The target is a pyrin domain-containing protein from Pomacentridae.

Target sequence: MTTPKEILLRTLEELGKEEFDKFKWYLNQEGVLEDFKSIPKSRLEDANRVNTVDQMVQINGTTNAIKVTEKVLMKMNKIELVRKISRTIKECTGK

Starting nanobody, numbered sequentially along the chain: EVQLVESGGGLVQAGGSLRLSCVASGIDSDLDLMAWYRQPPGNERDWVATIQIFWTIYADSVKGRFTVSRDNAKNTLYLQMNSLEPEDTATYYCWDIERDIWGQGTLVTVSS

In silico complex, binder last:
Amino acid sequence: MTTPKEILLRTLEELGKEEFDKFKWYLNQEGVLEDFKSIPKSRLEDANRVNTVDQMVQINGTTNAIKVTEKVLMKMNKIELVRKISRTIKECTGK
Amino acid sequence: EVQLVESGGGLVQAGGSLRLSCVASGIDSDLDLMAWYRQPPGNERDWVATIQIFWTIYADSVKGRFTVSRDNAKNTLYLQMNSLEPEDTATYYCWDIERDIWGQGTLVTVSS
């Protein structure tokens, strides 16, 4: 059974270095992700993908961490990753 | 064989409301990953909202004013648009992200 943190980690592992840096940049932005708590730069600037997943879940909770990830991926036009998240959620819930 | 058909567009005054529909044909169920996009006149298509199995996410420009819902029994996705502003003027498209199928669009014009 794939856990929420594993879904997020696999997703971030698909991002190249520059894309991952941009993803972290979005997580820090005030006002761009108004429905979700921004993550302070000090928690992100040296964070690897595992640390970033942990920060997202710690600050926003499991469900919101996935929602934030999807929102940022839509903003980055990373549509195939959004499809993969959807498929994994569907598989895990038996749908 | 799968087709998406949007409807419900029209002319409305600022502050008004419209409800758009997107009817899917050629599938039995499973509108699990869908989106609304809009294309303002002379501009690129902009993301409006995505509906996922358990939640919906919205672009910041429409949050609190637009609501997406679906009726899987009718294979229909809805976009309820409230508090419309002239900046909401656009052709609205539904997109089945999983199948990569777009509808033909429905025009919404918001007059000031």

All structures here are computed, and every statement about binding rests on those models rather than on measurement.

The first mutant carries W95L in CDR3, where the tryptophan rests against the target's Ile79. The substitution is predicted to boost binding, and this becomes the current lead. Leucine keeps the contact, while the binder's Ile97 also reaches Ile79 and its Trp47 reaches the target's Lys75. A smaller hydrophobic residue probably lets these neighbors settle closer.

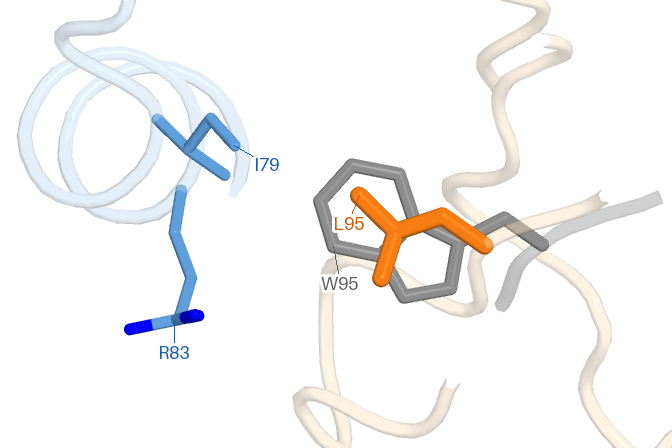
W95L near target Ile79 and Arg83, with the old side chain gray, the new one orange and target residues blue. These views use one predicted model apiece and draw its polar contacts as dashes; the description keeps to bonds found in a majority of the models.

T56P alters a CDR2 threonine that has no consistent contact with the target. Predicted binding diminishes, so the threonine stays. Proline makes no contact either, but the neighboring Trp55 loses its packing against the target's Glu70, perhaps because the more rigid backbone repositions it.

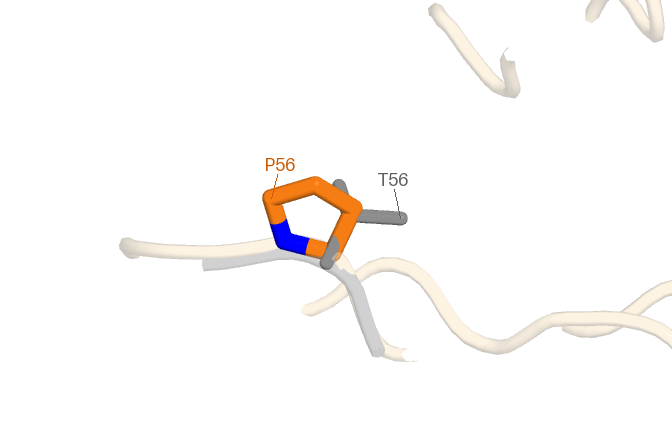
T56P, with no target residue close enough to be drawn.

W55G removes that CDR2 tryptophan, which lies across the target's Thr63, Ile66, Lys67 and Glu70 and hydrogen bonds to the glutamate. This is predicted to diminish binding greatly, and the mutant is dropped. No reliable complex emerges, suggesting that the loop, as it stands, depends on the indole for its seating.

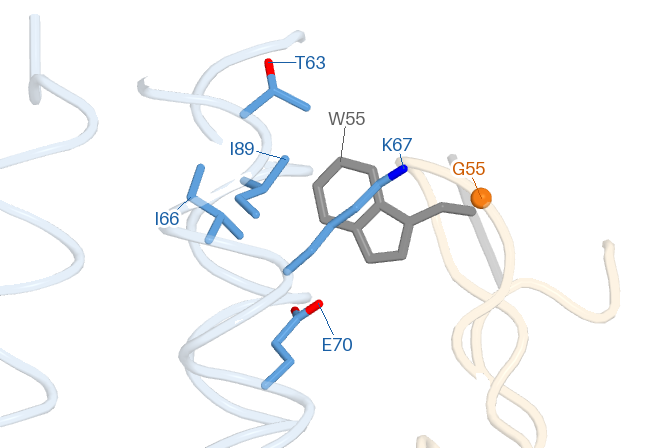
W55G with target Thr63, Ile66, Lys67, Glu70 and Ile89.

In CDR3, D100S replaces an aspartate that only grazes the target's Arg83. A boost in binding is predicted, making this the current lead. Serine hydrogen bonds to Arg83, so a small, apparently well-placed hydroxyl may be worth more here than a charge that never formed a salt bridge.

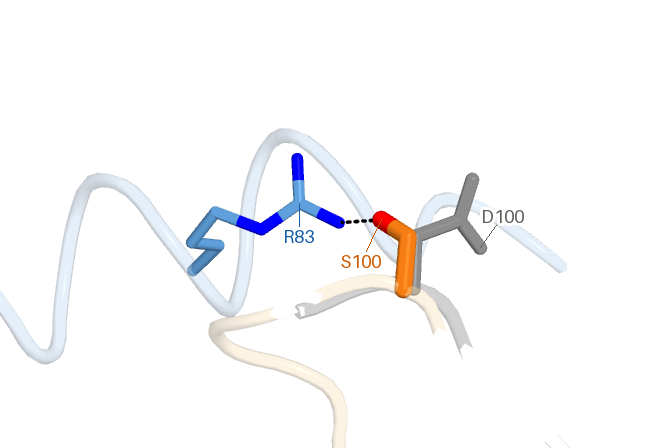
D100S beside target Arg83.

I97E puts a charge in CDR3, where the isoleucine touches the target's Ile79 and Arg83 and hydrogen bonds to the latter through the backbone. Binding is predicted to diminish sharply, and Ile97 is retained. The model cannot place this mutant with confidence. Despite the nearby arginine, burying a carboxylate against Ile79 is probably costly.

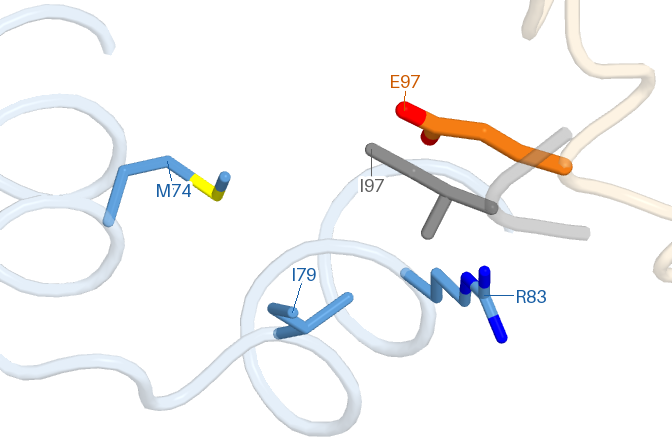
I97E among target Met74, Ile79 and Arg83.

The next mutant combines I53D and W55Y in CDR2. Ile53 leans on the target's Lys90, while Trp55 now spans Thr63, Ile66, Lys67, Glu70 and Ile89. Together they are predicted to diminish binding severely, and neither is kept. Aspartate fails to engage Lys90, and tyrosine preserves the Glu70 hydrogen bond but otherwise packs only against Lys67. Lost nonpolar contact at either position could be responsible.

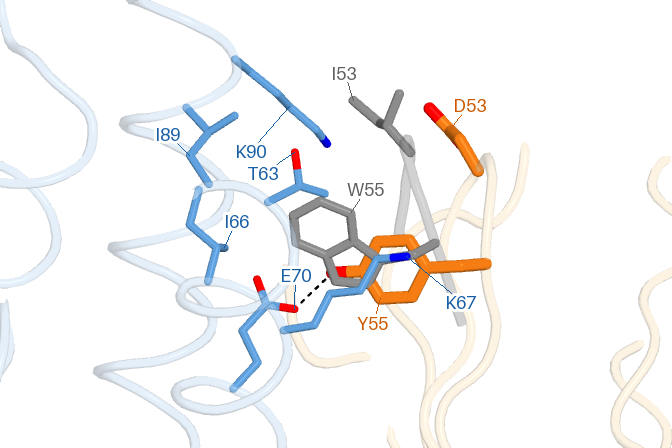
I53D and W55Y with target Thr63, Ile66, Lys67, Glu70, Ile89 and Lys90.

I57F and S100Q enlarge two residues: the CDR2 isoleucine that lies against the target's Glu70 and Lys71, and the serine bonded to Arg83. The pair is predicted to diminish binding and is set aside. Phenylalanine adds contacts with the target's Leu33 and Lys67, but glutamine merely rests against Arg83, and the binder's Ile97 loses its backbone bond there too. The lost hydrogen bonds may outweigh the extra packing.

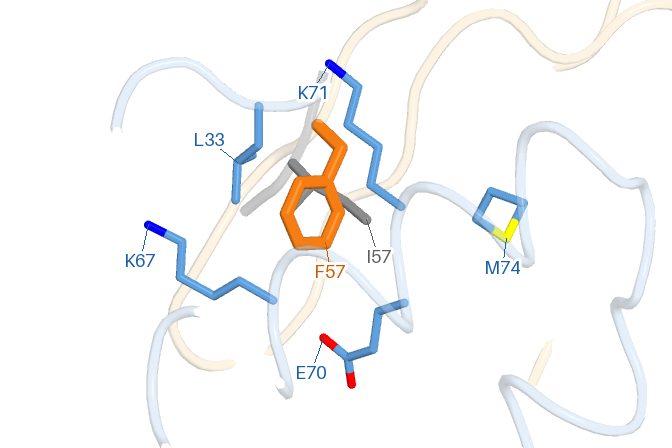
I57F with target Leu33, Lys67, Glu70, Lys71 and Met74.

D32N neutralizes the CDR1 aspartate that forms a salt bridge with the target's Lys90. Here the prediction is diminished binding, so the current lead stands. Asparagine hardly reaches the lysine, and the binder's Glu98 switches its salt bridge from Arg87 to Lys90. Since the two side chains are so similar in shape, the charge is probably what matters.

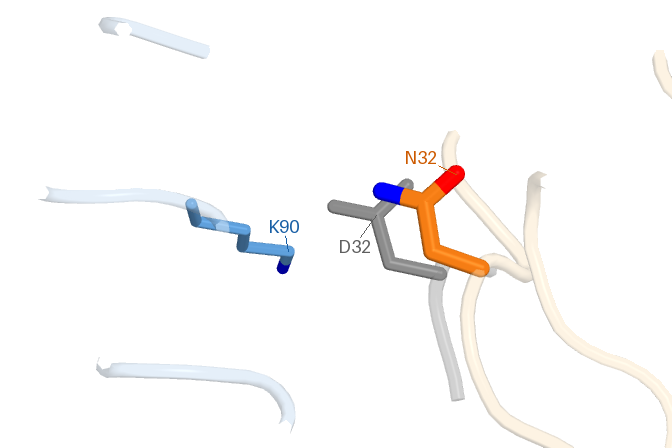
D32N beside target Lys90.

L33F and I97V come together. The binder's Leu33, in CDR1, touches the target's Arg83 and Ser86, and its Ile97 sits against Ile79 and Arg83. A large loss of binding is predicted, and both are discarded. Phenylalanine contacts Val82 and Ser86, while valine only skims its partners and lacks the backbone bond. The ring may hold CDR3 away, or valine may simply be too short.

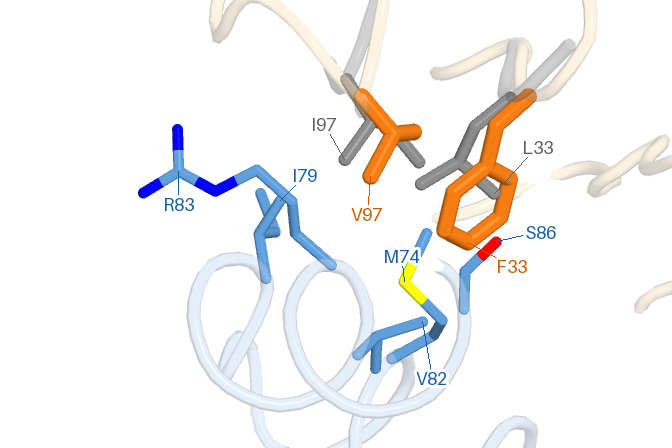
L33F and I97V with target Met74, Ile79, Val82, Arg83 and Ser86.

Pairing D32N with I53F changes two binder residues that meet the target's Lys90, one by a salt bridge and one by packing. This mutant is predicted to diminish binding greatly and goes no further. Phenylalanine touches Ser86 and Lys90, but Asn32 is disengaged and Ile97 loses its backbone bond to Arg83. The drop exceeds that of D32N alone, hinting that the ring is too bulky.

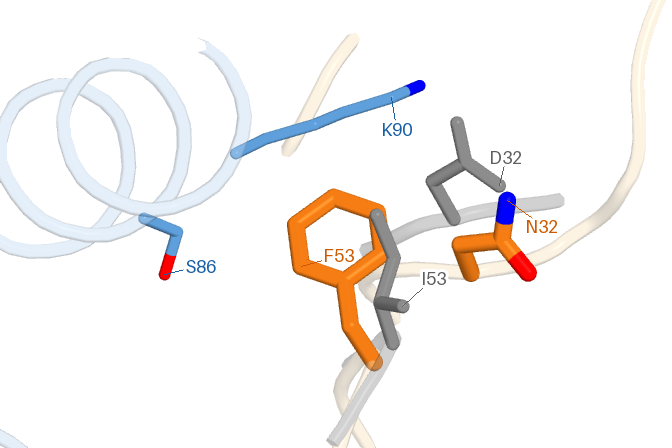
D32N and I53F near target Ser86 and Lys90.

F54N and E98N replace a CDR2 phenylalanine lying on the target's Ile89 and Thr93, and a CDR3 glutamate that packs and forms a salt bridge with Arg87. Predicted binding falls steeply, leaving the current lead in place. Asn54 finds no lasting partner, and Asn98 only brushes Arg83 and Arg87. A hydrophobic contact and an ion pair vanish together, so their shares cannot be separated.

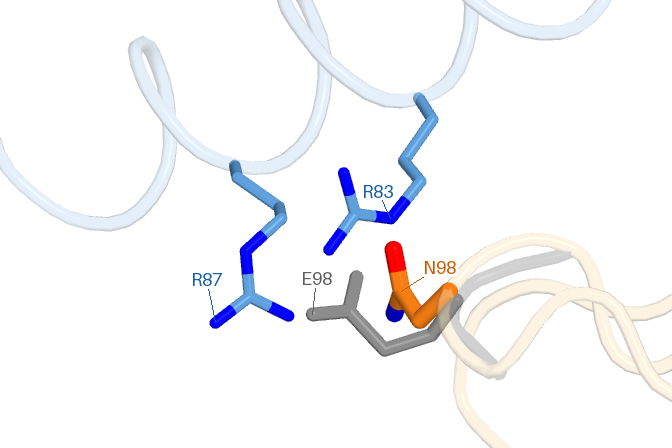
E98N near target Arg83 and Arg87.

I53L swaps the isoleucine against the target's Lys90 for its isomer. Binding is predicted to be essentially unchanged, and the substitution is not adopted. Leucine makes the same contact, so either branching pattern seems to suit the lysine's aliphatic stem.

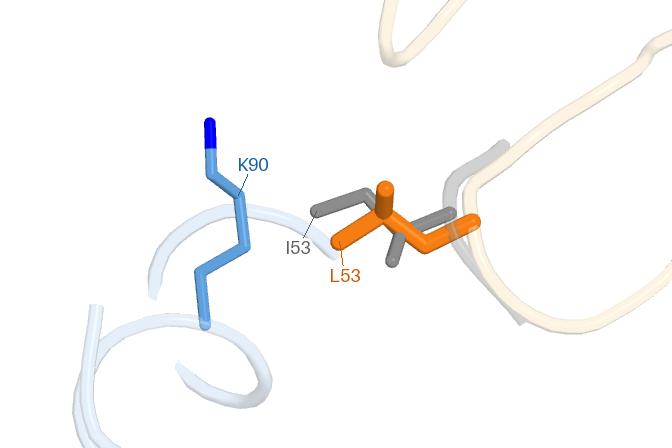
I53L beside target Lys90.

W55F with E98L changes both the tryptophan bonded to the target's Glu70 and the glutamate paired with Arg87. The combination is predicted to diminish binding drastically and is rejected. There is no dependable model of the complex to inspect, though neither new side chain could make its predecessor's polar interaction.

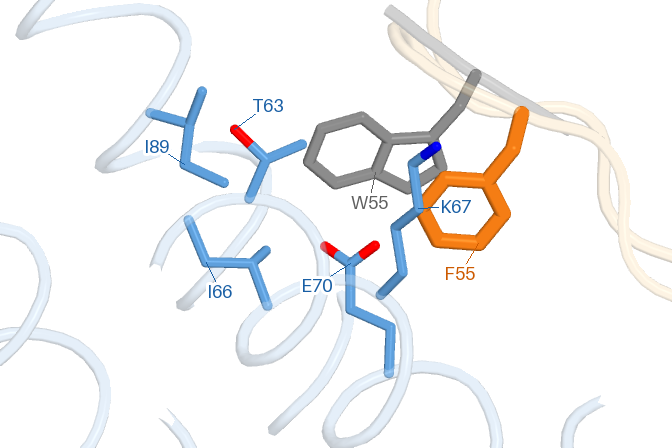
W55F with target Thr63, Ile66, Lys67, Glu70 and Ile89.

E98L on its own tests the glutamate's pairing with the target's Arg87. It is predicted to diminish binding greatly, so Glu98 remains. Leucine still lies against Arg87, with a backbone hydrogen bond, but the salt bridge is gone and the binder's Ile97 loses both its Ile79 contact and its bond to Arg83. The charge probably helps hold CDR3 against this basic helix.

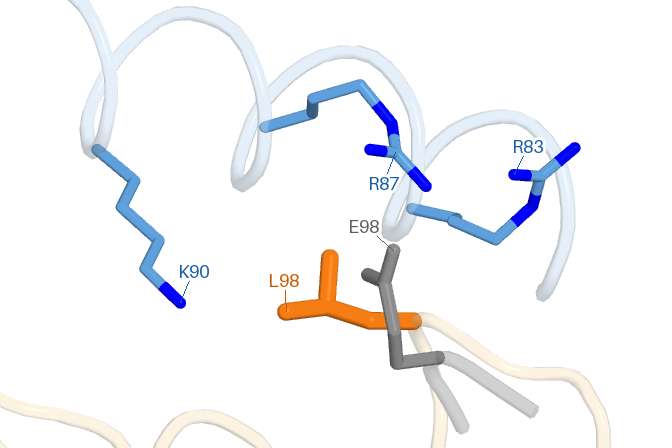
E98L among target Arg83, Arg87 and Lys90.

W55H and E98Y offer polar rings in place of the tryptophan spanning the target's Thr63 to Glu70 and Ile89, and the glutamate at Arg87. Much diminished binding is predicted, and the current lead is unchanged. The docking is too uncertain to read contacts from, although losing the acid at position 98 could be explanation enough.

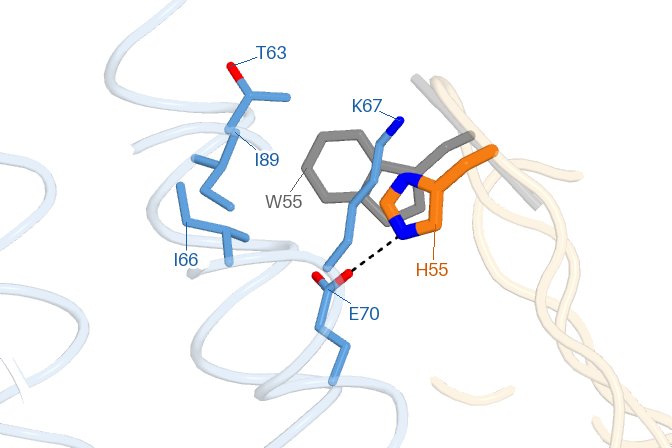
W55H with target Thr63, Ile66, Lys67, Glu70 and Ile89.

Q52S and T56P both fall in CDR2, where Gln52 hydrogen bonds to the target's Glu70 and Thr56 has no regular partner. This mutant is predicted to boost binding and takes over as the current lead. Serine makes no persistent contact and proline just grazes the target's Lys67. Elsewhere, the binder's Ile57 gains Lys67, its Ile97 gains Met74, and its Lys63 forms a salt bridge with Glu34. Proline alone was unfavorable in an earlier background, so the shorter residue at 52 may give the stiffened loop room to settle.

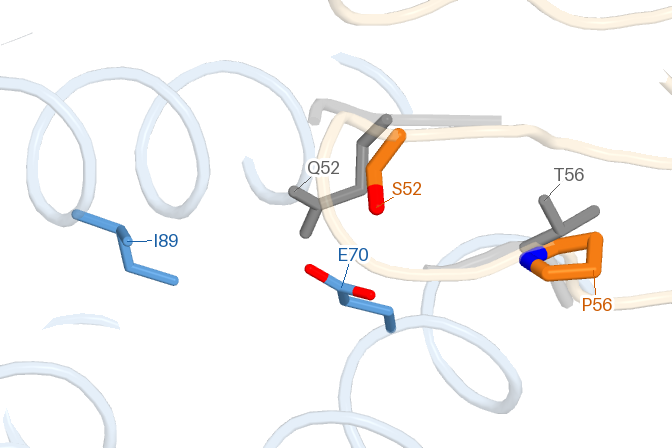
Q52S and T56P with target Glu70 and Ile89.

I53L and W55G are then applied to this altered loop. Ile53 touches the target's Lys90 and Lys95, and Trp55 covers Thr63, Ile66 and Lys67 while bonding to Glu70. The pair is predicted to boost binding and is carried forward. Leucine keeps the Lys90 contact and glycine has no firm partner, but the binder's Ser52 now hydrogen bonds to Glu70, its Phe54 reaches Ile66, and its Glu98 bonds to Ser86. Neighbors appear to inherit the tryptophan's roles, and glycine may ease the turn beside Pro56. That would explain why W55G fared so differently before, although its effect here is not isolated from I53L.

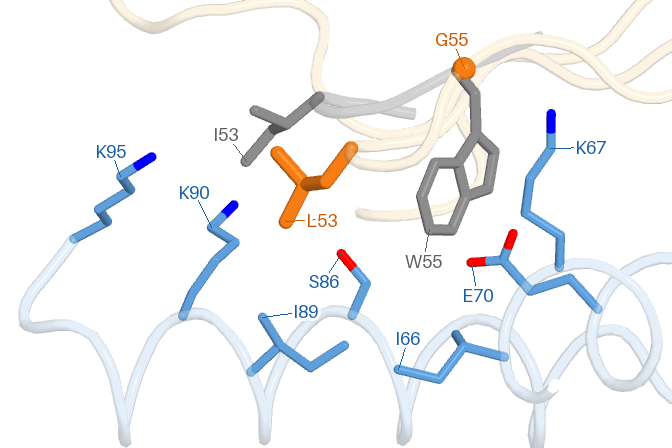
I53L and W55G with target Ile66, Lys67, Glu70, Ser86, Ile89, Lys90 and Lys95.

This last mutant is the best overall. It carries Q52S, I53L, W55G, T56P, W95L and D100S, has a confidently modelled interface, and is predicted to bind far better than the starting nanobody.

Final sequence: EVQLVESGGGLVQAGGSLRLSCVASGIDSDLDLMAWYRQPPGNERDWVATISLFGPIYADSVKGRFTVSRDNAKNTLYLQMNSLEPEDTATYYCLDIERSIWGQGTLVTVSS

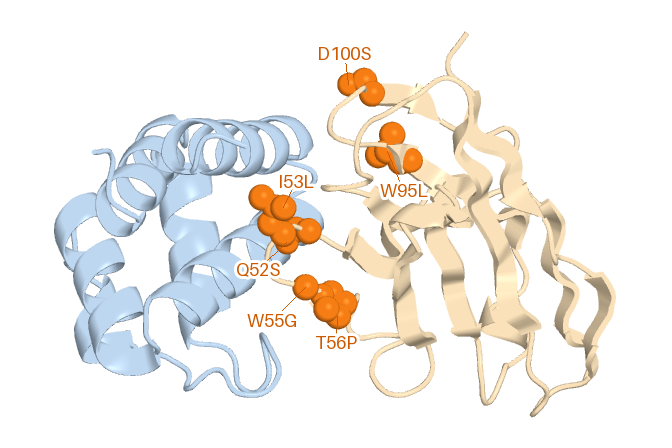
The final complex, with the target pale blue, the binder pale orange and side chains that differ from the start as orange spheres.

Against this helical, largely basic surface, the predictions favor acids at binder positions 32 and 98, both of which end up paired with the target's Lys90, and a small hydroxyl at 100 for Arg83. Nonpolar contact comes from the binder's Ile97 against Met74, Ile79 and Arg83, its Phe54 against Ile66 and Ile89, and its leucine or isoleucine at 53 against Lys90. Leucine is preferred to tryptophan at 95. The binder's Tyr37, Trp47, Tyr58 and Asp60 engage the target's Lys71, Met74 and Lys75 between them, but were never varied.

The target's Glu70 appears to want a hydrogen-bond donor from CDR2, whether Trp55 in the original loop or Ser52 alongside Gly55 and Pro56. The predictions argue against neutralizing position 32 or 98, charging 97, or replacing Trp55 without reshaping the loop around it. Mutants with phenylalanine at binder position 33, 53 or 57 also fare worse, though each carries a second substitution.